Tuning an antibody against a response regulator domain

The surface this antibody covers is a patchwork of helix, strand and loop, where charged side chains sit beside greasy ones. It belongs to a response regulatory domain-containing protein from Gammaproteobacteria, possibly just one domain of it. All structures and binding effects here are computed estimates, untested by experiment.

The target: MSRRIAIVEDEVAIRENYADVLRKQGYEVQTYANRKEAMSAFDLRLPNLAIIDIGLENEIDGGFTLCQSLRSMSDTLPIIFP

The starting antibody Fv: VH: EVQLVESGGGLVKPGGSLKLSCTASGFTFSSNNMSWVRQTPEKRLEWVAFINFAGGRTYYPDTVKGRFTISRDNAENTLYLQMSSLKSEDTAIYYCARLDPDDGFYWGLGTTLTVSS VL: DIQMTQSPSSLSASLGGRVTITCKASQDVGYDLAWYQHKPGKGPRLLIHYASTLQPGIPSRFSGSGSGRDYSFSISNLEPEDVATYYCLQEYKGFSFGAGTKLELK

Modelled complex:
């Protein structure tokens, strides 16, 4: 239960590499390619941890914009910017 | 003690409009994401709308997008579904549903919409 | 929209037996898959979320497995209370229910 990790990253190679590394360490990892997919899924069920790319969707602060939206959903969700 | 009571169903001609309501009690409505789910005459279940606890985010499947609008009034503990451009395929029992992270969907009593010429 | 293909549509099995129900998603939904039990006159009951995580209070004779697009749900040591319709539900992109599997006891 406490091992569910979400990765939000629009570049396939980076997204898959992060997921592969974490799955090998025993985490249950779900990936999302963009802010819209991540937000709709998190509205349904939150992960235990979210790893969010800062430059998501080719915007300088794309990951911070997603993080701001997520704080309207949960004050306590741990978020990491790699 | 949780209760979700739907109303506003009826018989409507194709192309018509109808607004469903759902009154909630027994839980903190303004803290819960809500949804509408329908059961077709063939007994299939279909999700038709989602709204977050604050009302700022809504999602719809492609089958109803552009025709259905979910909304909520947190002061009145009421969920709404505005339906327009109704089709015969929209005939179903419509359930107001609370999404609970721990318990999943909790459905109301249902209200029936029939779309027929 | 993601389509969920659930099999079989109905089952008949003996007390103490074992049944397996499957769901296949039209696209990858990862672990965002749940199983629900629905009895006439009652609200739905979440049994399993995240493909395989058993809800608190649900007996261990219920189990789920799978990821990606292919999922299985099993009930062992069948009891009379297990008579119900069972649904898979993807939660990755909106919600999509399987068509349901009606379970009856012989």
């Amino acid at each position: 239960m406490s091992r569910r990790i979400a990765i939000v990253e629009d570049e396939v190679a980076i997204r898959e590499n992060y997921a592969d590394v974490l799955r090998k360490q025993g985490y249950e990892v779900q990936t999302y390619a963009n802010r819209k997919e991540a937000m709709s899924a998190f509205d349904l069920r939150l992960p235990n941890l979210a790893i969010i790319d800062i430059g998501l969707e080719n915007e300088i602060d794309g990951g911070f914009t997603l993080c701001q939206s997520l704080r309207s959903m949960s004050d306590t969700l741990p978020i990491i910017f790699p | 003690e949780v209760q979700l009571v739907e109303s506003g169903g009826g018989l409507v001609k194709p192309g018509g409009s109808l607004k469903l309501s759902c009154t909630a009690s027994g839980f903190t409505f303004s803290s819960n994401n809500m949804s509408w789910v329908r059961q077709t005459p063939e007994k299939r279940l279909e999700w038709v709308a989602f709204i977050n606890f604050a009302g700022g985010r809504t999602y719809y499947p492609d089958t109803v997008k552009g025709r259905f609008t979910i909304s909520r009034d947190n002061a009145e503990n009421t969920l709404y579904l505005q339906m327009s451009s109704l089709k015969s395929e929209d005939t179903a029992i419509y359930y107001c549903a609370r999404l609970d992270p721990d318990d999943g969907f909790y459905w109301g009593l249902g209200t029936t919409l029939t779309v027929s010429s | 929209d993601i389509q969920m293909t659930q099999s079989p549509s109905s089952l008949s099995a003996s007390l103490g037996g074992r049944v397996t129900i499957t769901c296949k998603a039209s696209q990858d939904v990862g672990y965002d898959l749940a199983w629900y039990q629905h009895k006439p006159g009652k609200g739905p009951r979440l049994l399993i979320h995240y493909a395989s995580t058993l809800q608190p209070g649900i007996p261990s004779r219920f189990s789920g497995s799978g990821s990606g697009r292919d999922y299985s749900f099993s009930i062992s040591n069948l009891e009379p209370e297990d008579v119900a319709t069972y649904y898979c539900l993807q939660e990755y992109k909106g919600f999509s229910f399987g068509a349901g599997t009606k379970l009856e006891l012989k």

Binder residues carry HC or LC, for heavy or light chain, and are numbered sequentially along each. Unprefixed residues are the target's. Each mutant is built on and compared with the baseline, the best design so far.

HC N33K changes a CDR-H1 asparagine that hydrogen-bonds to the backbone of Asp43. The swap is predicted to leave binding as is, so the baseline stays. Lysine keeps that bond, reaches the Leu44 backbone and leans on Asp43, but forms no salt bridge with it.

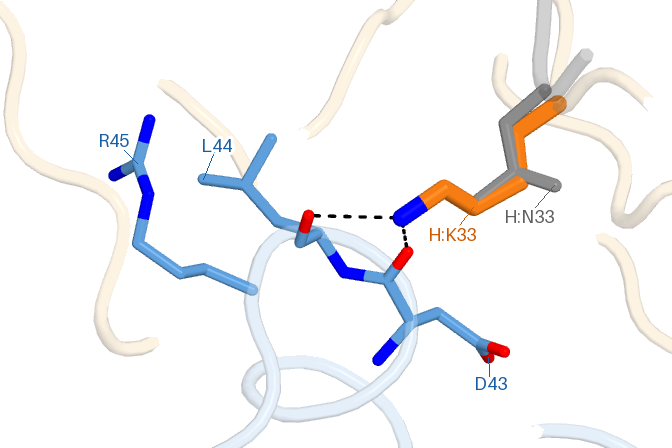
HC N33K beside Asp43, Leu44 and Arg45, with the old side chain gray, the new one orange and target residues blue. These views use one predicted model apiece and draw its polar contacts as dashes; the description keeps to bonds found in a majority of the models.

HC R57N + LC E91Y replaces two charged residues. In CDR-H2, HC Arg57 pairs with Asp43, bonds to Ser72 and rests on Met39 and Met73, while LC Glu91 in CDR-L3 pairs with Arg45. The modeled complex appears as stable as the baseline, which stands. The asparagine only grazes the target and the tyrosine lies against Arg45. The binder shifts, and a new salt bridge from HC Asp102 to Arg4 may help offset the lost ones.

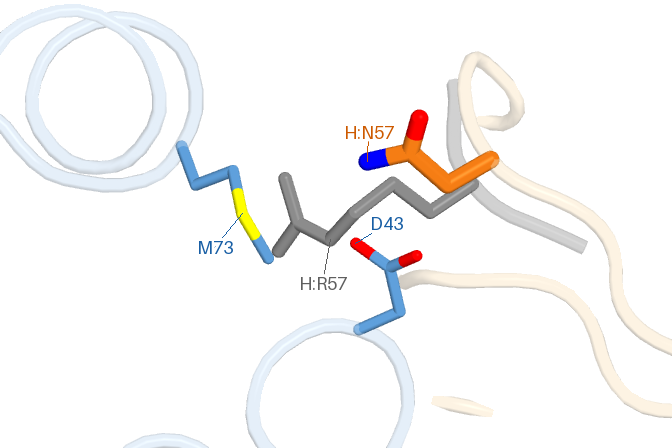
HC R57N near Asp43 and Met73, with the old binder overlaid on the new pose.

LC Y50D + Y92A removes two aromatic rings. LC Tyr50 in CDR-L2 lies on Arg4 and Glu28, and LC Tyr92 in CDR-L3 covers Gln30 and Tyr32 while bonding to Glu37. The prediction is a looser binder, and the pair is dropped. No reliable pose emerges, though lost packing or an acid beside Glu28 could be responsible.

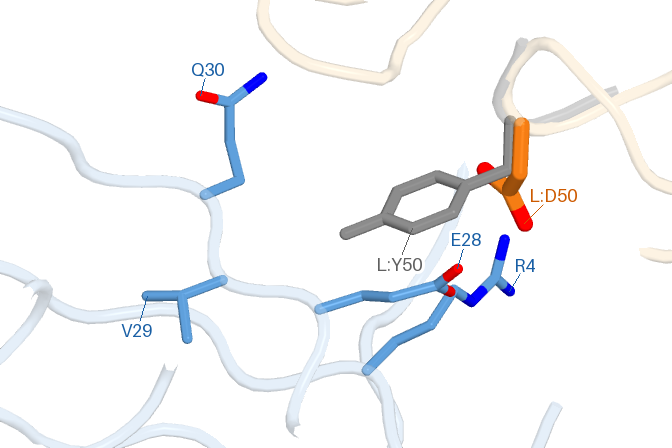
LC Y50D overlaid on the earlier pose, near Arg4, Glu28, Val29 and Gln30.

LC D32Q + E91W alters the CDR-L1 aspartate that bonds to Gln30 and Tyr32, along with the glutamate paired with Arg45. These swaps are predicted to weaken binding and are discarded. The mutant's placement is uncertain, but trading two acids for larger neutral residues may suit this arginine-bearing surface poorly.

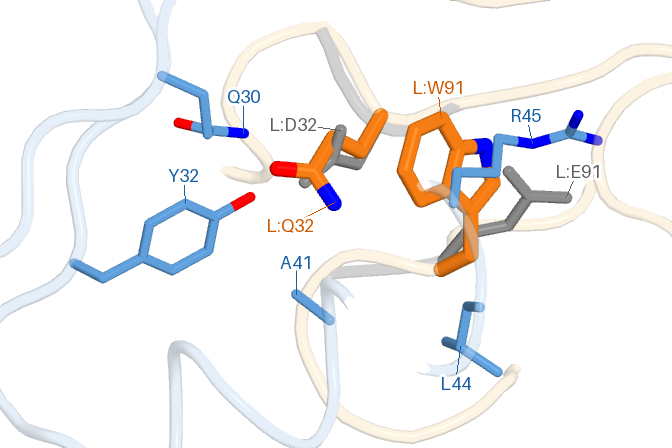
LC D32Q + E91W overlaid on the earlier pose, with Gln30, Tyr32, Leu44 and Arg45.

LC Y31V + D32W changes that same aspartate and its neighbor, which just brushes Val29 and Gln30. Computed stability is about level, leaving the baseline in place. In a shifted pose, valine meets Glu28, tryptophan covers Arg4 and Gln30, and LC Lys93 pairs with Glu37. These contacts seem to compensate for the lost hydrogen bonds.

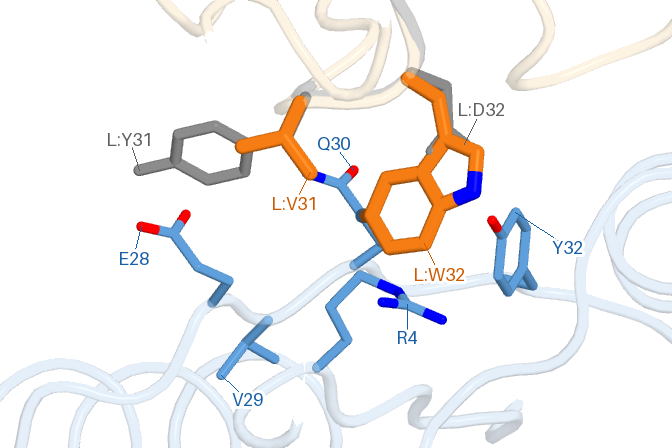
LC Y31V + D32W among Arg4, Glu28, Val29, Gln30 and Tyr32.

LC Y50N acts alone on the ring that lies over Arg4 and Glu28. The binder is expected to be neither tighter nor looser, and the swap is not kept. Asparagine hydrogen-bonds to Glu28 and Arg45, suggesting that a neutral polar group can stand in for the ring.

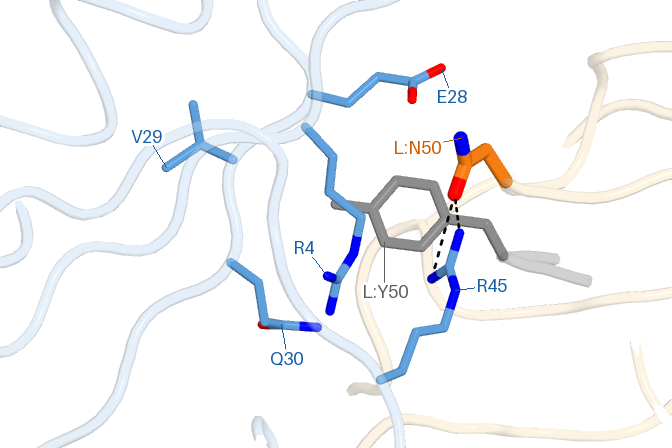
LC Y50N with Arg4, Glu28 and Arg45 nearby.

HC Y59I + LC Y50L swaps that ring again, plus a CDR-H2 tyrosine that rests on Ser40 and Asp43 and bonds to the latter. Predicted binding weakens, so both tyrosines stay. There is no trustworthy pose to inspect, but neither new side chain can hydrogen-bond, a plausible handicap beside Asp43 and Glu28.

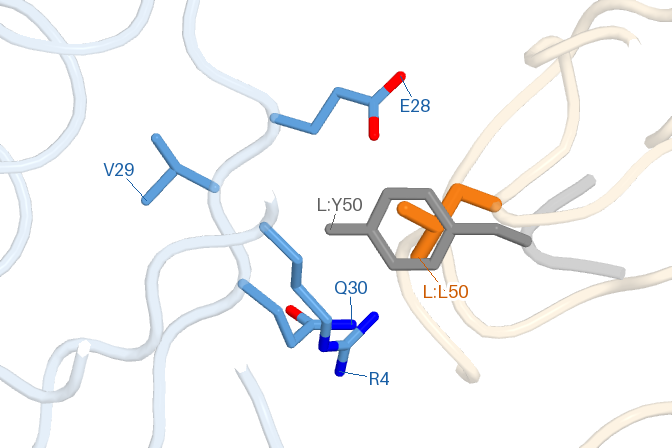
LC Y50L near Arg4, Glu28, Val29 and Gln30.

LC D32Y + Y50L changes the residues facing Gln30 and Tyr32 on one side and Arg4 and Glu28 on the other. The complex is computed to be less stable and is set aside, again without a dependable pose. Both leucine mutants fare poorly, hinting that LC position 50 prefers some polarity, although neither tests it alone.

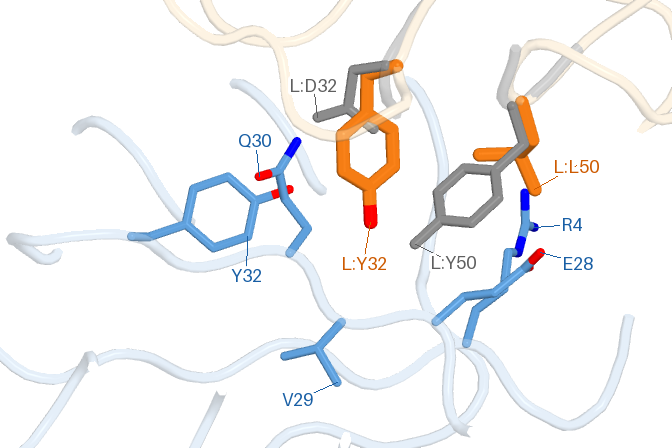
LC D32Y + Y50L overlaid on the earlier pose, with Arg4, Glu28, Gln30 and Tyr32.

HC P101D replaces a CDR-H3 proline whose backbone bonds to Arg45. This is predicted to give a tighter binder and becomes the baseline. The aspartate hardly touches Arg45, while LC Tyr31 gains contact with Arg23. The contacts leave the gain largely unexplained, though a freer loop or a negative charge near the arginine might help.

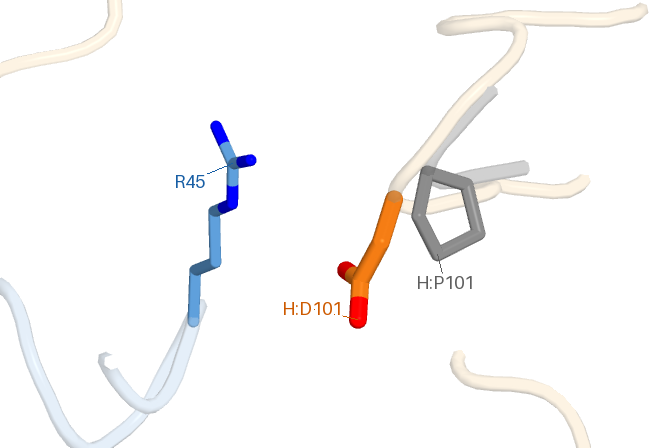
HC P101D beside Arg45, with the old binder overlaid on the new pose.

HC F53Y + G55L changes two CDR-H2 residues with no lasting target contact. The pair strengthens predicted binding and is carried forward. The tyrosine still makes no steady contact, but leucine settles on Met73, taking over from HC Arg57. HC Asn33 and HC Asn52 gain bonds to the backbones of Leu44 and Asp43, respectively. Leucine on methionine is a natural hydrophobic match, though the two swaps share the credit.

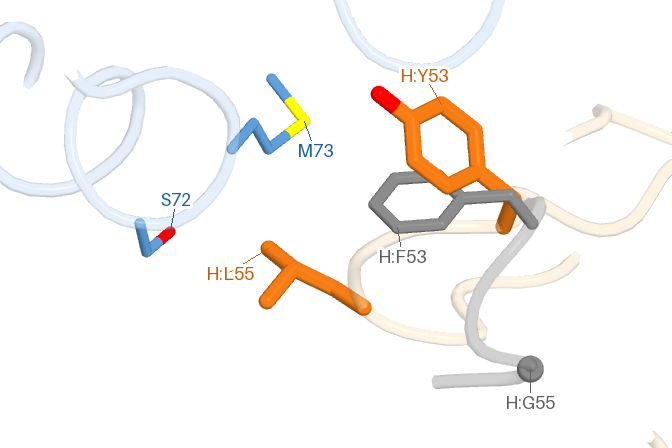
HC F53Y + G55L near Ser72 and Met73, with the old binder overlaid on the new pose.

LC Y92H changes the ring covering Gln30 and Tyr32. The modeled complex appears less stable, so tyrosine stays. Histidine only skims Thr31 and Tyr32, and nearby LC Val29 and LC Asp32 lose contacts with Gln30, the aspartate also losing its salt bridge to Arg4. The larger ring probably helps seat the light chain.

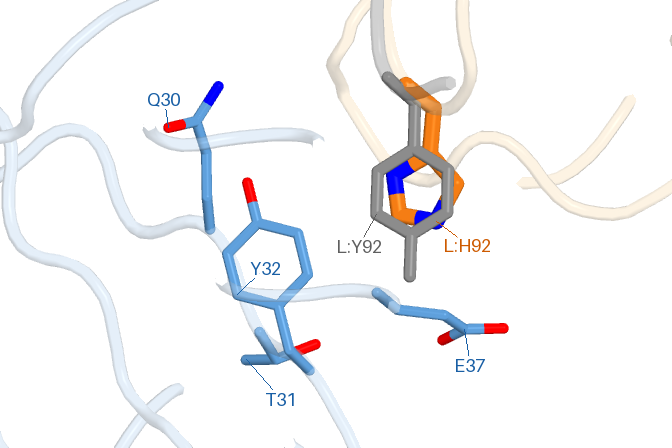
LC Y92H among Gln30, Thr31, Tyr32 and Glu37.

LC V29I + D32W alters two CDR-L1 residues that bond to Gln30, the valine through its backbone. The aspartate also pairs with Arg4. A looser binder is predicted, and the baseline holds. Tryptophan covers Arg4 and still bonds to Gln30, but isoleucine loses touch and LC Tyr92 leaves Tyr32. Tryptophan was tolerated earlier, so its partner swap or the changed baseline may matter.

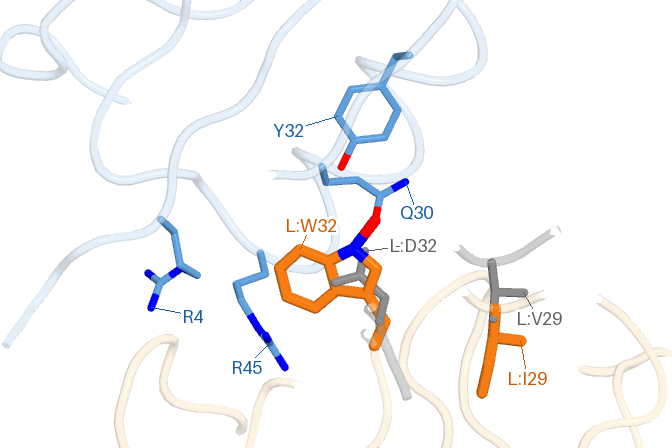
LC V29I + D32W with Arg4, Gln30, Tyr32 and Arg45.

HC D101E + LC G94E changes the aspartate now resting on Arg45 and a CDR-L3 glycine that grazes Leu44. Predicted binding is essentially unchanged, and neither is adopted. The HC glutamate barely reaches Leu46 and the LC one only brushes Leu44, so neither seems to find a useful partner.

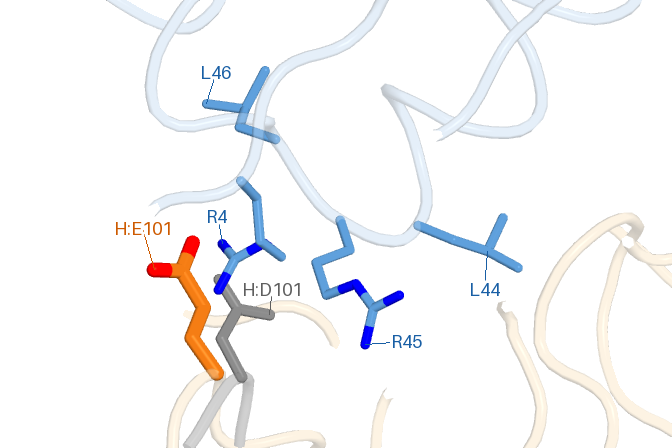
HC D101E near Arg4, Leu44, Arg45 and Leu46.

HC L55G + D101P restores two starting residues, replacing those on Met73 and Arg45. The modeled complex appears far less stable and is rejected. Glycine leaves Met73, proline scarcely touches Arg45, and the bonds from HC Asn33 and HC Asn52 to the target backbone disappear. HC Tyr53 is still present, so it apparently cannot sustain the earlier gains alone.

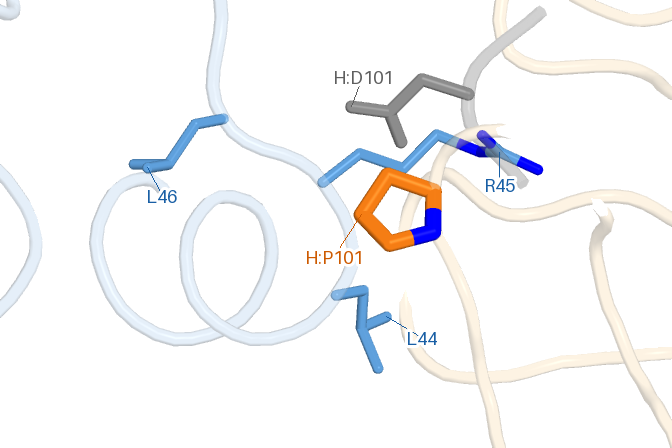
HC D101P beside Leu44, Arg45 and Leu46.

HC L99N + LC G30Q changes a CDR-H3 leucine and a CDR-L1 glycine that lightly touch Leu44 and Gln30, respectively. The mutant is expected to bind more tightly and becomes the baseline. The asparagine has no steady contact, but the glutamine lies on Thr31 and bonds to its side chain and backbone, as suits an amide beside a strand. HC Asp102 takes over the Arg4 salt bridge from LC Asp32, and HC Asp101 also bonds to Arg4 through its backbone. Either swap could contribute.

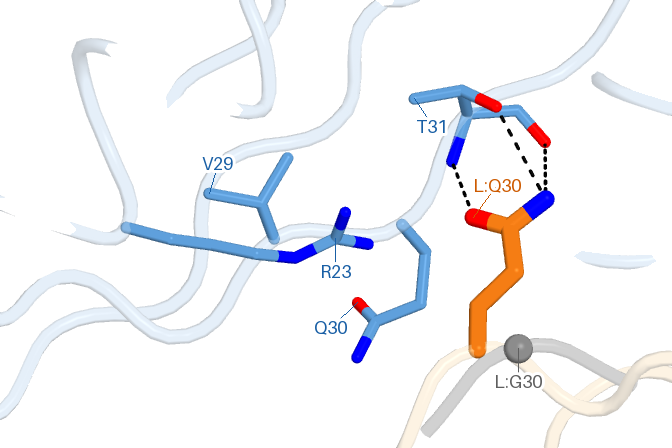
LC G30Q with Arg23, Val29, Gln30 and Thr31.

That mutant is the best overall, carrying HC F53Y + G55L + L99N + P101D and LC G30Q. Its predicted binding is far better than the starting design's, with moderate confidence in the interface.

The final design: VH: EVQLVESGGGLVKPGGSLKLSCTASGFTFSSNNMSWVRQTPEKRLEWVAFINYALGRTYYPDTVKGRFTISRDNAENTLYLQMSSLKSEDTAIYYCARNDDDDGFYWGLGTTLTVSS VL: DIQMTQSPSSLSASLGGRVTITCKASQDVQYDLAWYQHKPGKGPRLLIHYASTLQPGIPSRFSGSGSGRDYSFSISNLEPEDVATYYCLQEYKGFSFGAGTKLELK

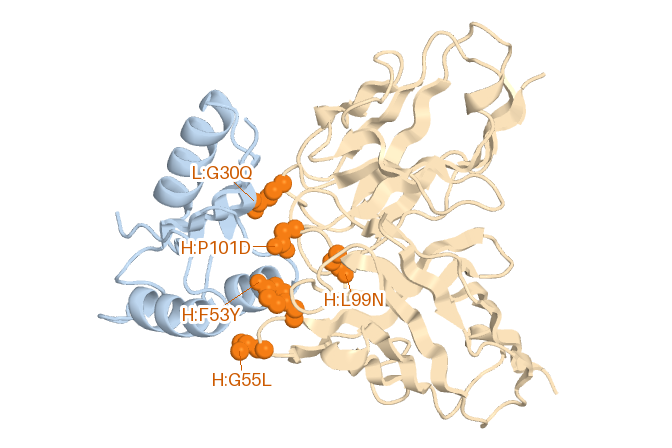
The final complex, with the target pale blue, the binder pale orange and changed side chains as orange spheres.

The predictions favor acids around Arg4 and Arg45, supplied by HC Asp101, HC Asp102, LC Asp32 and LC Glu91. Asp43 takes a salt bridge from HC Arg57 and hydrogen bonds from HC Asn52 and HC Tyr59, though individual salt bridges seem replaceable. The greasy spots suit hydrophobic partners: HC Leu55 on Met73, and HC Phe50 and LC Phe95 on Leu44.

Along the strand from Glu28 to Tyr32, the models prefer side chains that both pack and hydrogen-bond: glutamine at LC 30, tyrosine or asparagine at LC 50, and tyrosine at LC 92. They argue against shrinking LC Tyr92 or returning to glycine at HC 55 together with proline at HC 101. Less certainly, since these swaps only come in pairs, they discourage leucine or aspartate at LC 50 and isoleucine at HC 59, and show no benefit from extra bulk at LC 32 or LC 91.